Side-chain changes at a nanobody interface with DNA ligase

The target is ATP-dependent DNA ligase from Bacillota, possibly a single domain of it: MPGARSRDWLKVKRRSEMLAVVVGYTNPTGRPGGLLLGAYRDGRLRYIGRVGSGLSGADLAAIRHHLPSGPCPLAEIPRLRERFGGDPGPVVWVEPLLTVRVSFTEWTEEGRLRDPVVVGFSAEPPEAAVIP

The starting nanobody, numbered sequentially like the target, is: QVQLQESGGGLVQPGGSLRLSCAASGRTVSTSATSWFRQAPGKEREFVAVALWRIGFTFYADSVQGRFTVSRDDAKNTVYLQMNSLKPEDTAVYYCAIGDLGFNPDYVKYWGQGTQVTVSA

In silico complex, binder last:
């Protein structure tokens, strides 16, 4: 059994899930785009990271079609520079209407999701997406 | 708890139409998300349609786009899948789903019982 050979309690890396608000998307040339995610803390919408996994091109097309673009909805405009990624390309900010359920491994010290994957759309309203 | 009951399946000729119903209890359709999946014999359950009713977001699998339409009746707490221009390839058991939704059926929280649709060549 892979991963089970060492000790009884070999810890499988646990993933957490949370509700997040789609606040924007990226669409770099020649690559699948990603979603920019937010969540509320103390009534303020804060950036929590970018997710590129768990989305199809059709998912992104639907988001682009249904969500109105506009000014950045985040309380503070985030630094989008990634440690190992280059410039994420143009950002389109959207009205914070759509929630997604996202799985991830941990929070970084900067308050971002590590290894996020979208696991589904959600019917919950944006105000239900809160930072623990 | 949440219960879903699909109905409206049956045998239909190619080119025909059917309307599937999904009656829900324990959760309000208008404040939820709903989706439809189908499973043909020997195949995996596949996505058909999703609706996020609060924001008017609807999305259809490429194979049914333009032929299938989702709708709801809030008074009956019921969701519908109108299926037009049916093809033999649409033959499957159809399931409705409600709750937190994705295109991955492993994340669906509440399933219905399913209703058989058979399109004879």
């Amino acid at each position: 059994m892979p991963g089970a050979r060492s000790r009884d309690w070999l810890k499988v890396k646990r993933r957490s899930e949370m509700l997040a608000v789609v606040v924007g998307y990226t669409n770099p040339t020649g690559r699948p785009g990603g979603l920019l995610l937010g969540a509320y803390r103390d009534g303020r919408l804060r950036y929590i990271g970018r997710v590129g996994s768990g989305l199809s091109g059709a998912d992104l097309a639907a988001i682009r079609h249904h969500l109105p673009s506009g000014p950045c909805p985040l309380a503070e405009i985030p630094r989008l520079r990634e440690r190992f990624g280059g410039d994420p390309g143009p950002v389109v900010w959207v009205e914070p209407l759509l929630t997604v359920r996202v799985s991830f491994t941990e929070w970084t010290e900067e308050g971002r999701l590590r290894d996020p994957v979208v696991v589904g759309f959600s019917a919950e309203p944006p105000e239900a997406a809160v930072i623990p | 708890q949440v219960q879903l009951q699909e109905s409206g399946g049956g045998l239909v000729q190619p080119g025909g139409s059917l309307r599937l119903s999904c009656a829900a209890s324990g959760r309000t359709v208008s404040t939820s998300a709903t989706s439809w999946f189908r499973q043909a014999p020997g195949k995996e359950r596949e996505f058909v349609a999703v609706a996020l009713w609060r924001i008017g977001f609807t999305f259809y699998a490429d194979s049914v786009q333009g032929r299938f339409t989702v709708s709801r009746d809030d008074a009956k707490n019921t969701v519908y899948l109108q299926m037009n221009s049916l093809k033999p390839e649409d033959t499957a058991v159809y399931y409705c789903a409600i709750g937190d939704l994705g295109f991955n059926p492993d994340y669906v929280k509440y399933w219905g019982q399913g209703t058989q649709v058979t399109v004879s060549a």

All structures and outcomes described here are computed predictions, untested by experiment.

The first step, S32R, leaves predicted affinity essentially unchanged. In CDR1, the serine only grazes target A123, whereas the longer arginine reaches a salt bridge with target E124. Nearby packing rearranges, and binder L52 and F57 both lose contact with target F121, which may cancel the benefit of the charge pair. The starting design remains the template, the best design so far and the basis for the next change.

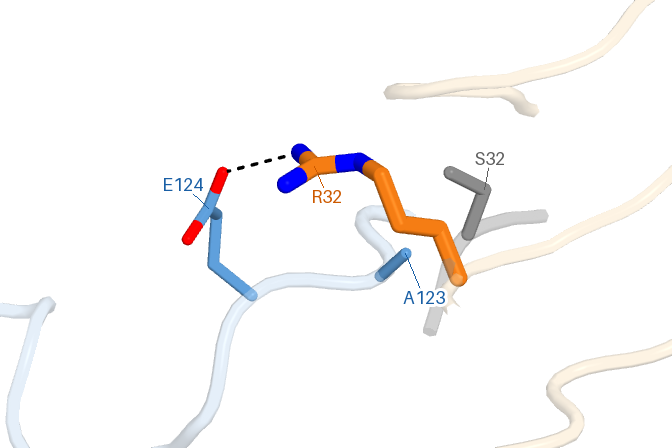
S32R beside target A123 and E124, with the old side chain in gray, the new one in orange and target residues in blue. Here and below, any dashes link polar atoms that lie close in one sampled model; only those that persist from model to model count as bonds in the text.

With F57I, predicted affinity rises. The CDR2 phenylalanine lies against target A62, I63, H66 and F121, while the smaller isoleucine rests on H66 and L67. Binder F59 gains packing on target I63 and L98, and binder D62 forms a hydrogen bond to target S56. Removing the ring may let its neighbors settle more closely around the target helix. F57I enters the template.

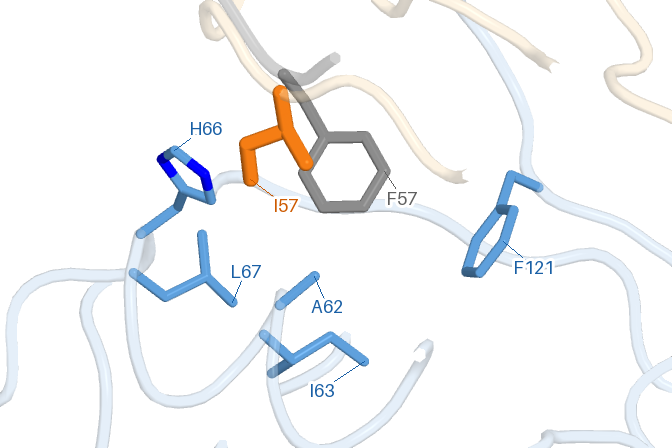
F57I with target A62, I63, H66, L67 and F121.

The pair I55L+L101V is predicted to destabilize the complex. In CDR2, leucine 55 adds target L97 to the existing contact with L98. In CDR3, however, the shorter valine gives up packing on target R101 and scarcely reaches F121. Hydrogen bonds from binder R54 to the target E124 backbone and from binder D62 to target S56 also disappear. Neither change can be blamed separately, and the pair is set aside.

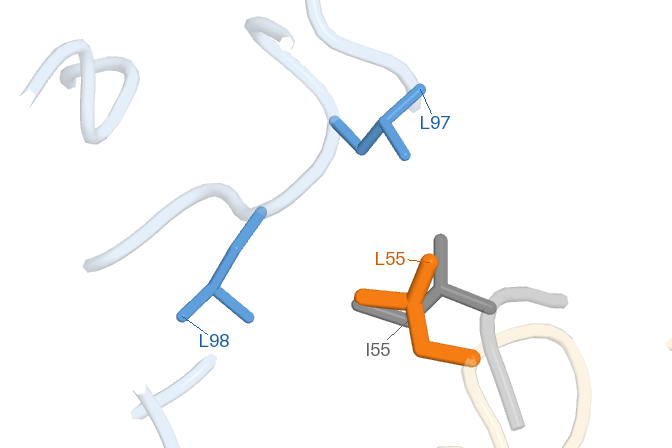
I55L with target L97 and L98.

Predicted affinity falls sharply with I55L+G99Q+D100G. In the template, binder I55 contacts target L98, G99 lies at the edge of target A123, and D100 makes a backbone hydrogen bond with that alanine, despite sitting near the like charge of target E124. The variant cannot be placed reliably on the target. Moving a glycine along CDR3 could alter the loop's shape, but there are no contacts to confirm this. The template stands.

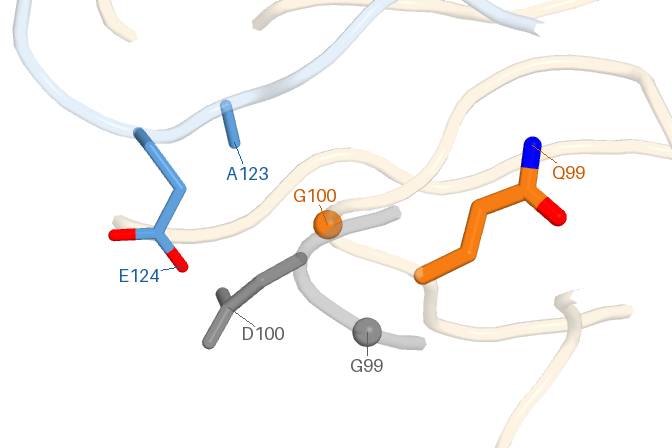
D100G and G99Q with target A123 and E124.

The next step, A33P, lowers predicted affinity. Proline turns a marginal CDR1 contact with target A123 into packing, while binder D100 gains a salt bridge to target R101 and binder Y107 meets target V119. Against this, contacts that arrived with F57I are lost: those of binder I57, F59 and D62 with target L67, L98 and S56, respectively. One side of the interface seems to gain at the other's expense, and the template keeps alanine.

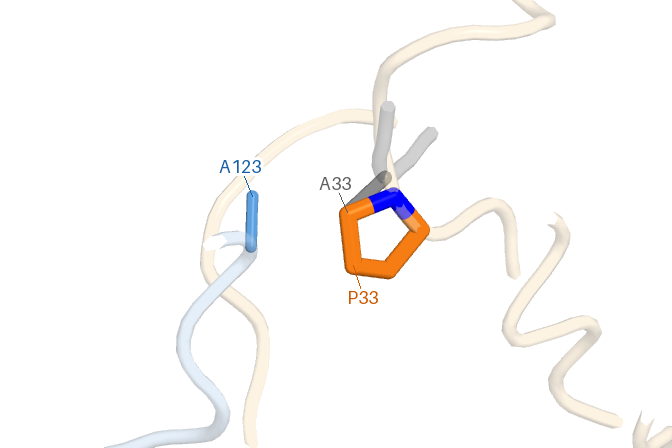
A33P beside target A123.

Changing CDR3 by D100N+L101V+F103T is predicted to stabilize the complex. The F103 ring had covered target V119, G120 and F121. The binder now shifts, and threonine instead hydrogen-bonds to target S56 and D59, a polar patch suited to a small hydroxyl-bearing side chain. Valine 101 pairs its backbone with that of target F121. Asparagine 100 rests on target R101, giving up the backbone bond to A123 but removing a negative charge near target E124. Binder F47 and Y107 also pick up target A58 and V119, respectively. The credit belongs to the three changes together, and all are carried forward.

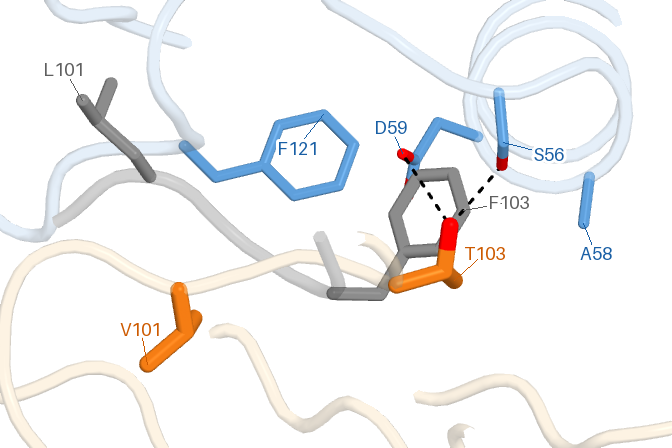
F103T and L101V with target S56, A58, D59 and F121, the old binder superimposed on the new pose.

T103L produces a large fall in predicted affinity. Leucine has no hydroxyl to offer target S56 and D59, and lies on target V119 and G120 instead. The binder moves again, separating its F47 from target A58 and its R54 from target A123 and P125. Although earlier templates accommodated phenylalanine here, the present arrangement appears to depend on the threonine's hydrogen bonds. T103 is retained.

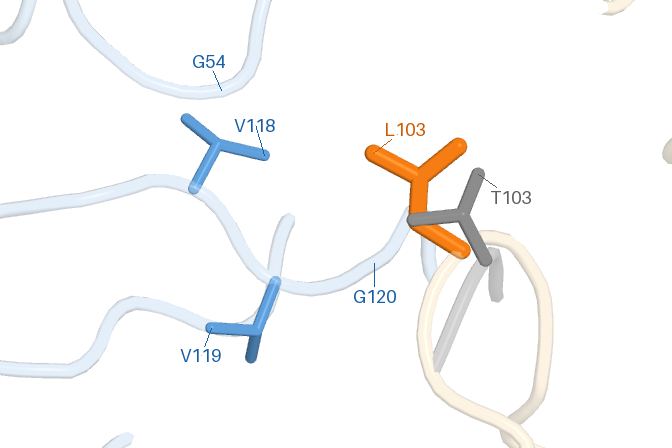
T103L with target G54, V118, V119 and G120, the old binder superimposed on the new pose.

A33P is tried on the current template, and predicted affinity rises. Where alanine touches only target A123, the proline ring spans F121, S122 and A123, with no accompanying losses elsewhere. The same change was unfavorable before CDR3 was altered, so the shifted pose probably presents this stretch of the target differently to CDR1. Proline joins the template.

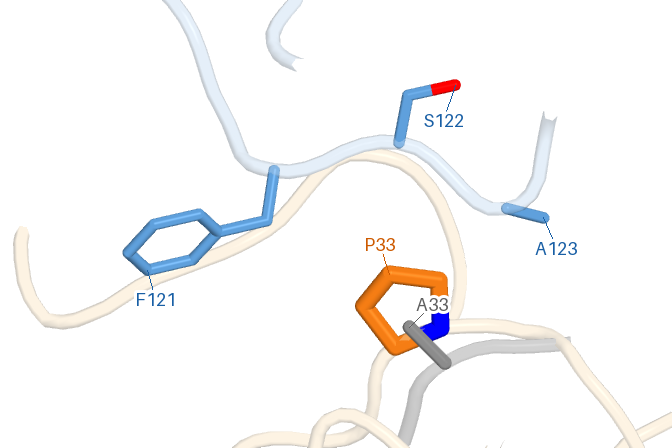
A33P with target F121, S122 and A123.

The combination L52M+I57L+T103Y is predicted to destabilize the complex severely. It replaces the side chains that meet target F121, H66 and the S56 and D59 patch, respectively, and no dependable bound arrangement emerges. Tyrosine keeps a hydroxyl but holds it much farther from the backbone than threonine does, a plausible difficulty that cannot be separated from the two CDR2 changes. None is kept.

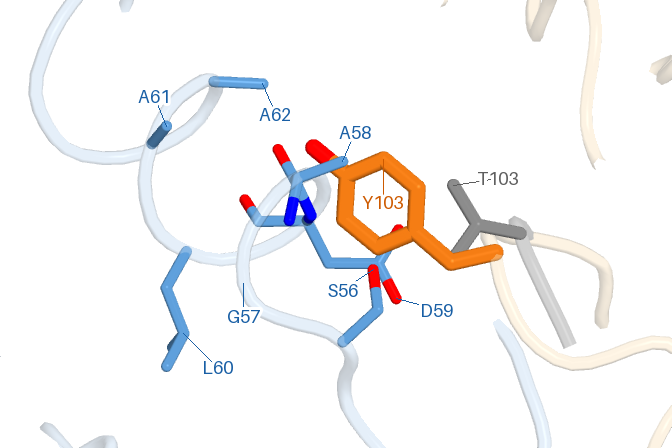
T103Y with target residues S56 through A62, the variant superimposed on the earlier design's pose.

Under I57F+V101L+G102L, predicted affinity drops steeply. Phenylalanine 57 keeps target H66 and adds L98, and leucine 102 packs against target F121, which glycine had hardly touched. Yet residue 101 loses its backbone hydrogen bond to F121, and binder P33 comes away from target F121 and S122. Added bulk in CDR3 may hold the two backbones apart, though no single change is isolated. The template is unchanged.

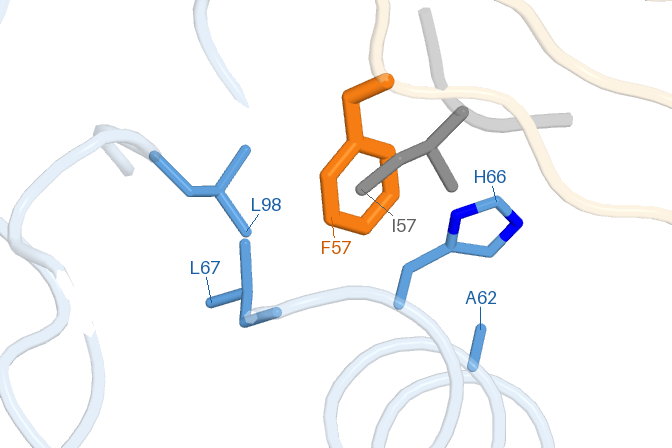
I57F with target A62, H66, L67 and L98.

For F59V+T103I, the prediction is a strongly destabilized complex. In the template, binder F59 lies on target D59 and A62, and binder T103 hydrogen-bonds to target S56 and D59. The variant has no trustworthy placement, but shrinking the ring and removing the hydroxyl would plausibly weaken both holds on the same helix. Both changes are discarded.

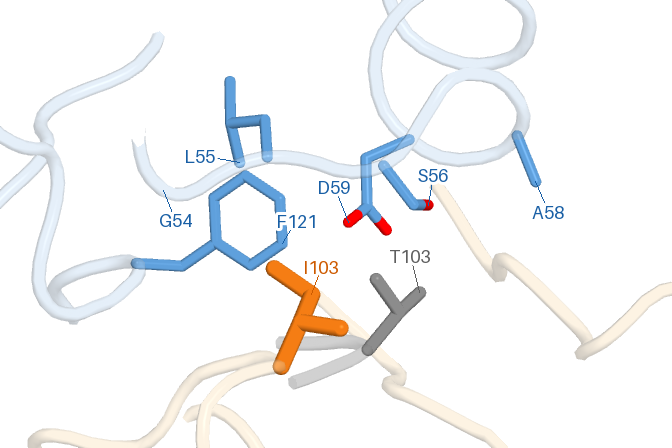
T103I with target G54, L55, S56, A58, D59 and F121.

Predicted affinity falls a long way with L52F. The CDR2 leucine contacts target F121, whereas phenylalanine reaches L98, S122 and A123 as well. This wider reach comes with a shift of the binder that pulls its P33 off target F121 and S122 and its F47 off target A58. The ring seems too large to fit without displacing its neighbors, so leucine stays.

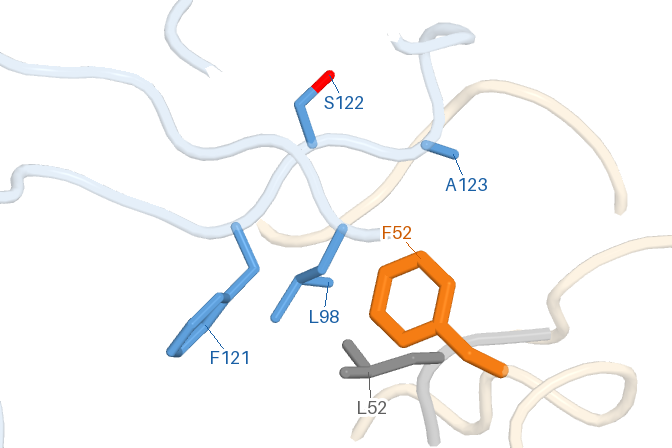
L52F with target L98, F121, S122 and A123.

Together, I55L+N100D raise predicted affinity. Leucine 55 covers target L97 and L98 just as isoleucine does. Aspartate 100 preserves the asparagine's packing on target R101 and adds a salt bridge to it. Binder Y107 gains target V117, while binder R54 loses packing on target E124 and P125. The charge pair is an attractive explanation, but the leucine may also contribute. Both changes pass into the template.

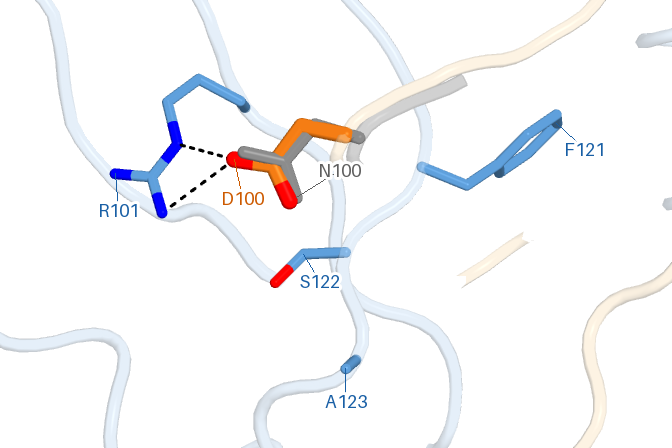
N100D with target R101, F121, S122 and A123.

T31L+I57N+Y107I, which alters all three CDRs, is predicted to destabilize the complex greatly. Binder T31 only brushes target A123, but I57 rests on target H66 and Y107 covers target V117 and V119. A polar residue at 57 and the loss of the ring at 107 could each erode this packing. The variant finds no reliable position, so the cause remains open, and the template is kept.

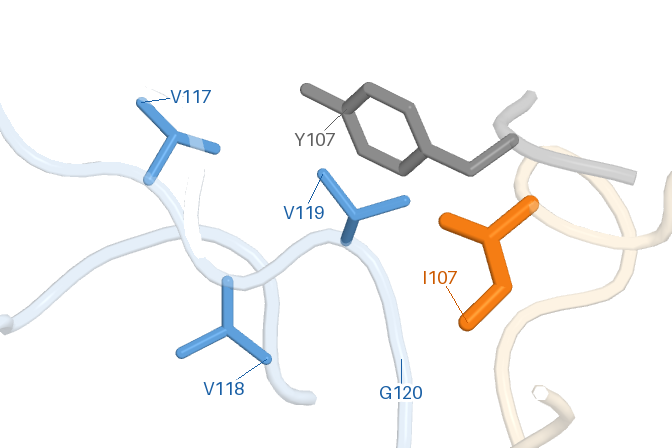
Y107I with target V117, V118, V119 and G120.

With P33K+F59L, predicted affinity falls heavily. The template's proline fits against target F121, S122 and A123, and its F59 bridges target A58, D59, A62 and F121. The variant's binding geometry is too uncertain to interpret, although a flexible, charged lysine and a smaller leucine seem unlikely to reproduce those snug contacts. Neither is adopted.

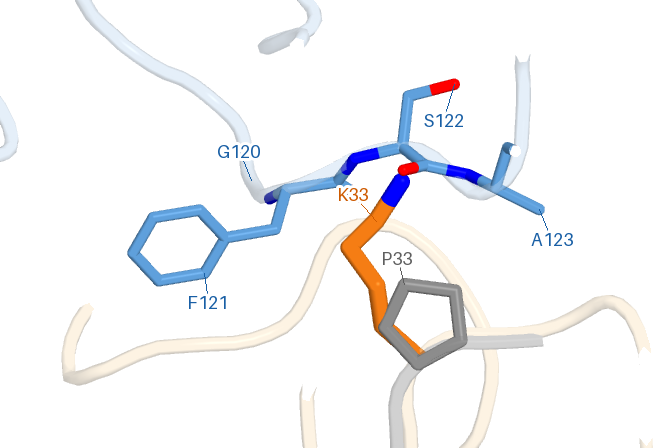
P33K with target G120, F121, S122 and A123, the variant superimposed on the earlier design's pose.

The single change L52N is predicted to be strongly destabilizing. Asparagine leaves target F121 for A123, and the binder repositions. Binder D100 gains hydrogen bonds to target S122 and A123, but P33 and F47 of the binder lose the same contacts as with L52F. Since both a larger and a more polar residue fare badly, position 52 appears to need a nonpolar side chain of about leucine's size. The template keeps L52.

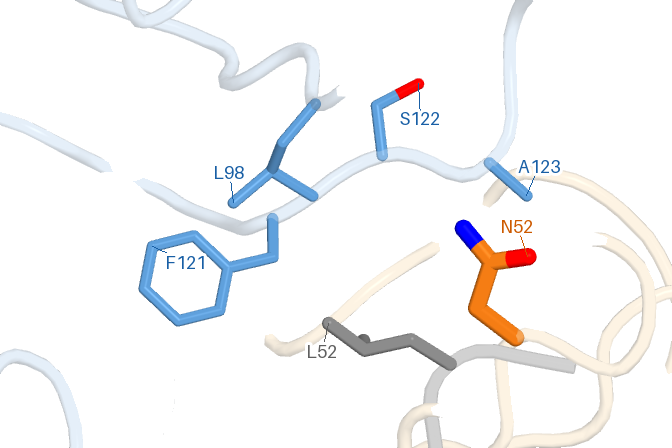
L52N with target L98, F121, S122 and A123.

A steep fall in predicted affinity follows L55V+G102T. Valine still touches target L97 and L98, and threonine packs against target L55, G120 and F121, where glycine made only glancing contact. Elsewhere, binder V50 loses target F121 and binder F59 loses target A58. These modest differences do not readily explain so large a fall, though crowding at 102 would agree with the earlier variant containing G102L. The pair is dropped.

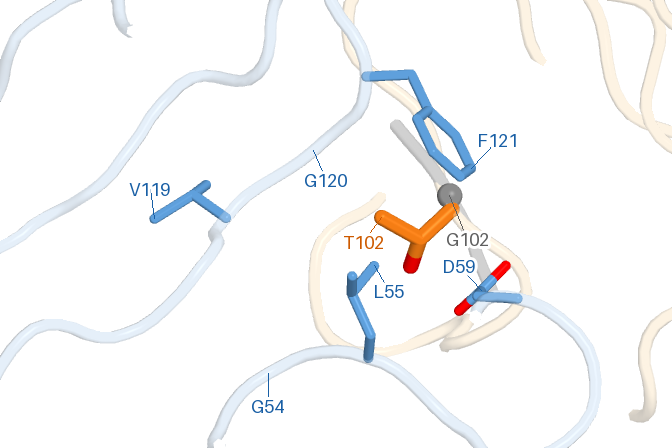
G102T with target G54, L55, D59, V119, G120 and F121.

F59S is predicted to destabilize the complex by a wide margin. Serine makes a hydrogen bond to the backbone of target A58, but forfeits the ring's packing across target A58, D59, A62 and F121. That bond, even with new packing of binder D100 on target S122, apparently cannot replace a broad nonpolar surface. Phenylalanine is retained.

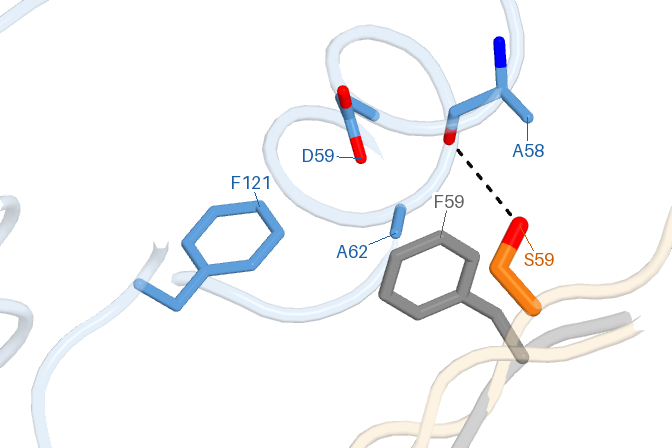
F59S with target A58, D59, A62 and F121.

The best design overall carries A33P+I55L+F57I+L101V+F103T, with position 100 returned to its original aspartate. Its predicted affinity is far above that of the starting nanobody, and its interface is modelled with confidence.

Its sequence is: QVQLQESGGGLVQPGGSLRLSCAASGRTVSTSPTSWFRQAPGKEREFVAVALWRLGITFYADSVQGRFTVSRDDAKNTVYLQMNSLKPEDTAVYYCAIGDVGTNPDYVKYWGQGTQVTVSA

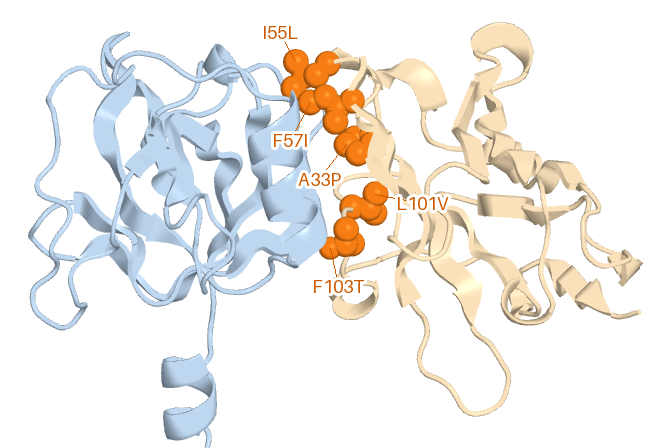
The whole final complex, with the target in pale blue, the binder in pale orange and side chains that differ from the start as orange spheres.

The predictions favor a binder that surrounds target F121 with closely fitted nonpolar residues: proline at 33, valine at 50, leucine at 52 and a phenylalanine at 59 that also lies along the neighboring target helix. The proline helps only once CDR3 has been remodelled. Around this core, aliphatic residues at binder 55 and 57 meet target L97, L98 and H66, while the rings of binder F47 and Y107 cover target A58 and the V117 and V119 pair, respectively.

The favored polar contacts are a threonine at 103 bonded to target S56 and D59, an aspartate at 100 paired with target R101, and an arginine at 54 bonded to the target backbone at L97, A123 and E124. Binder V101, followed by glycine, pairs its backbone with target F121. The predictions argue against an aromatic or polar residue at 52, a small one at 59 and the loss of threonine at 103, and, less certainly, against added bulk at 102. A side chain that gains contacts of its own is generally disfavored when it pulls its neighbors away from target F121.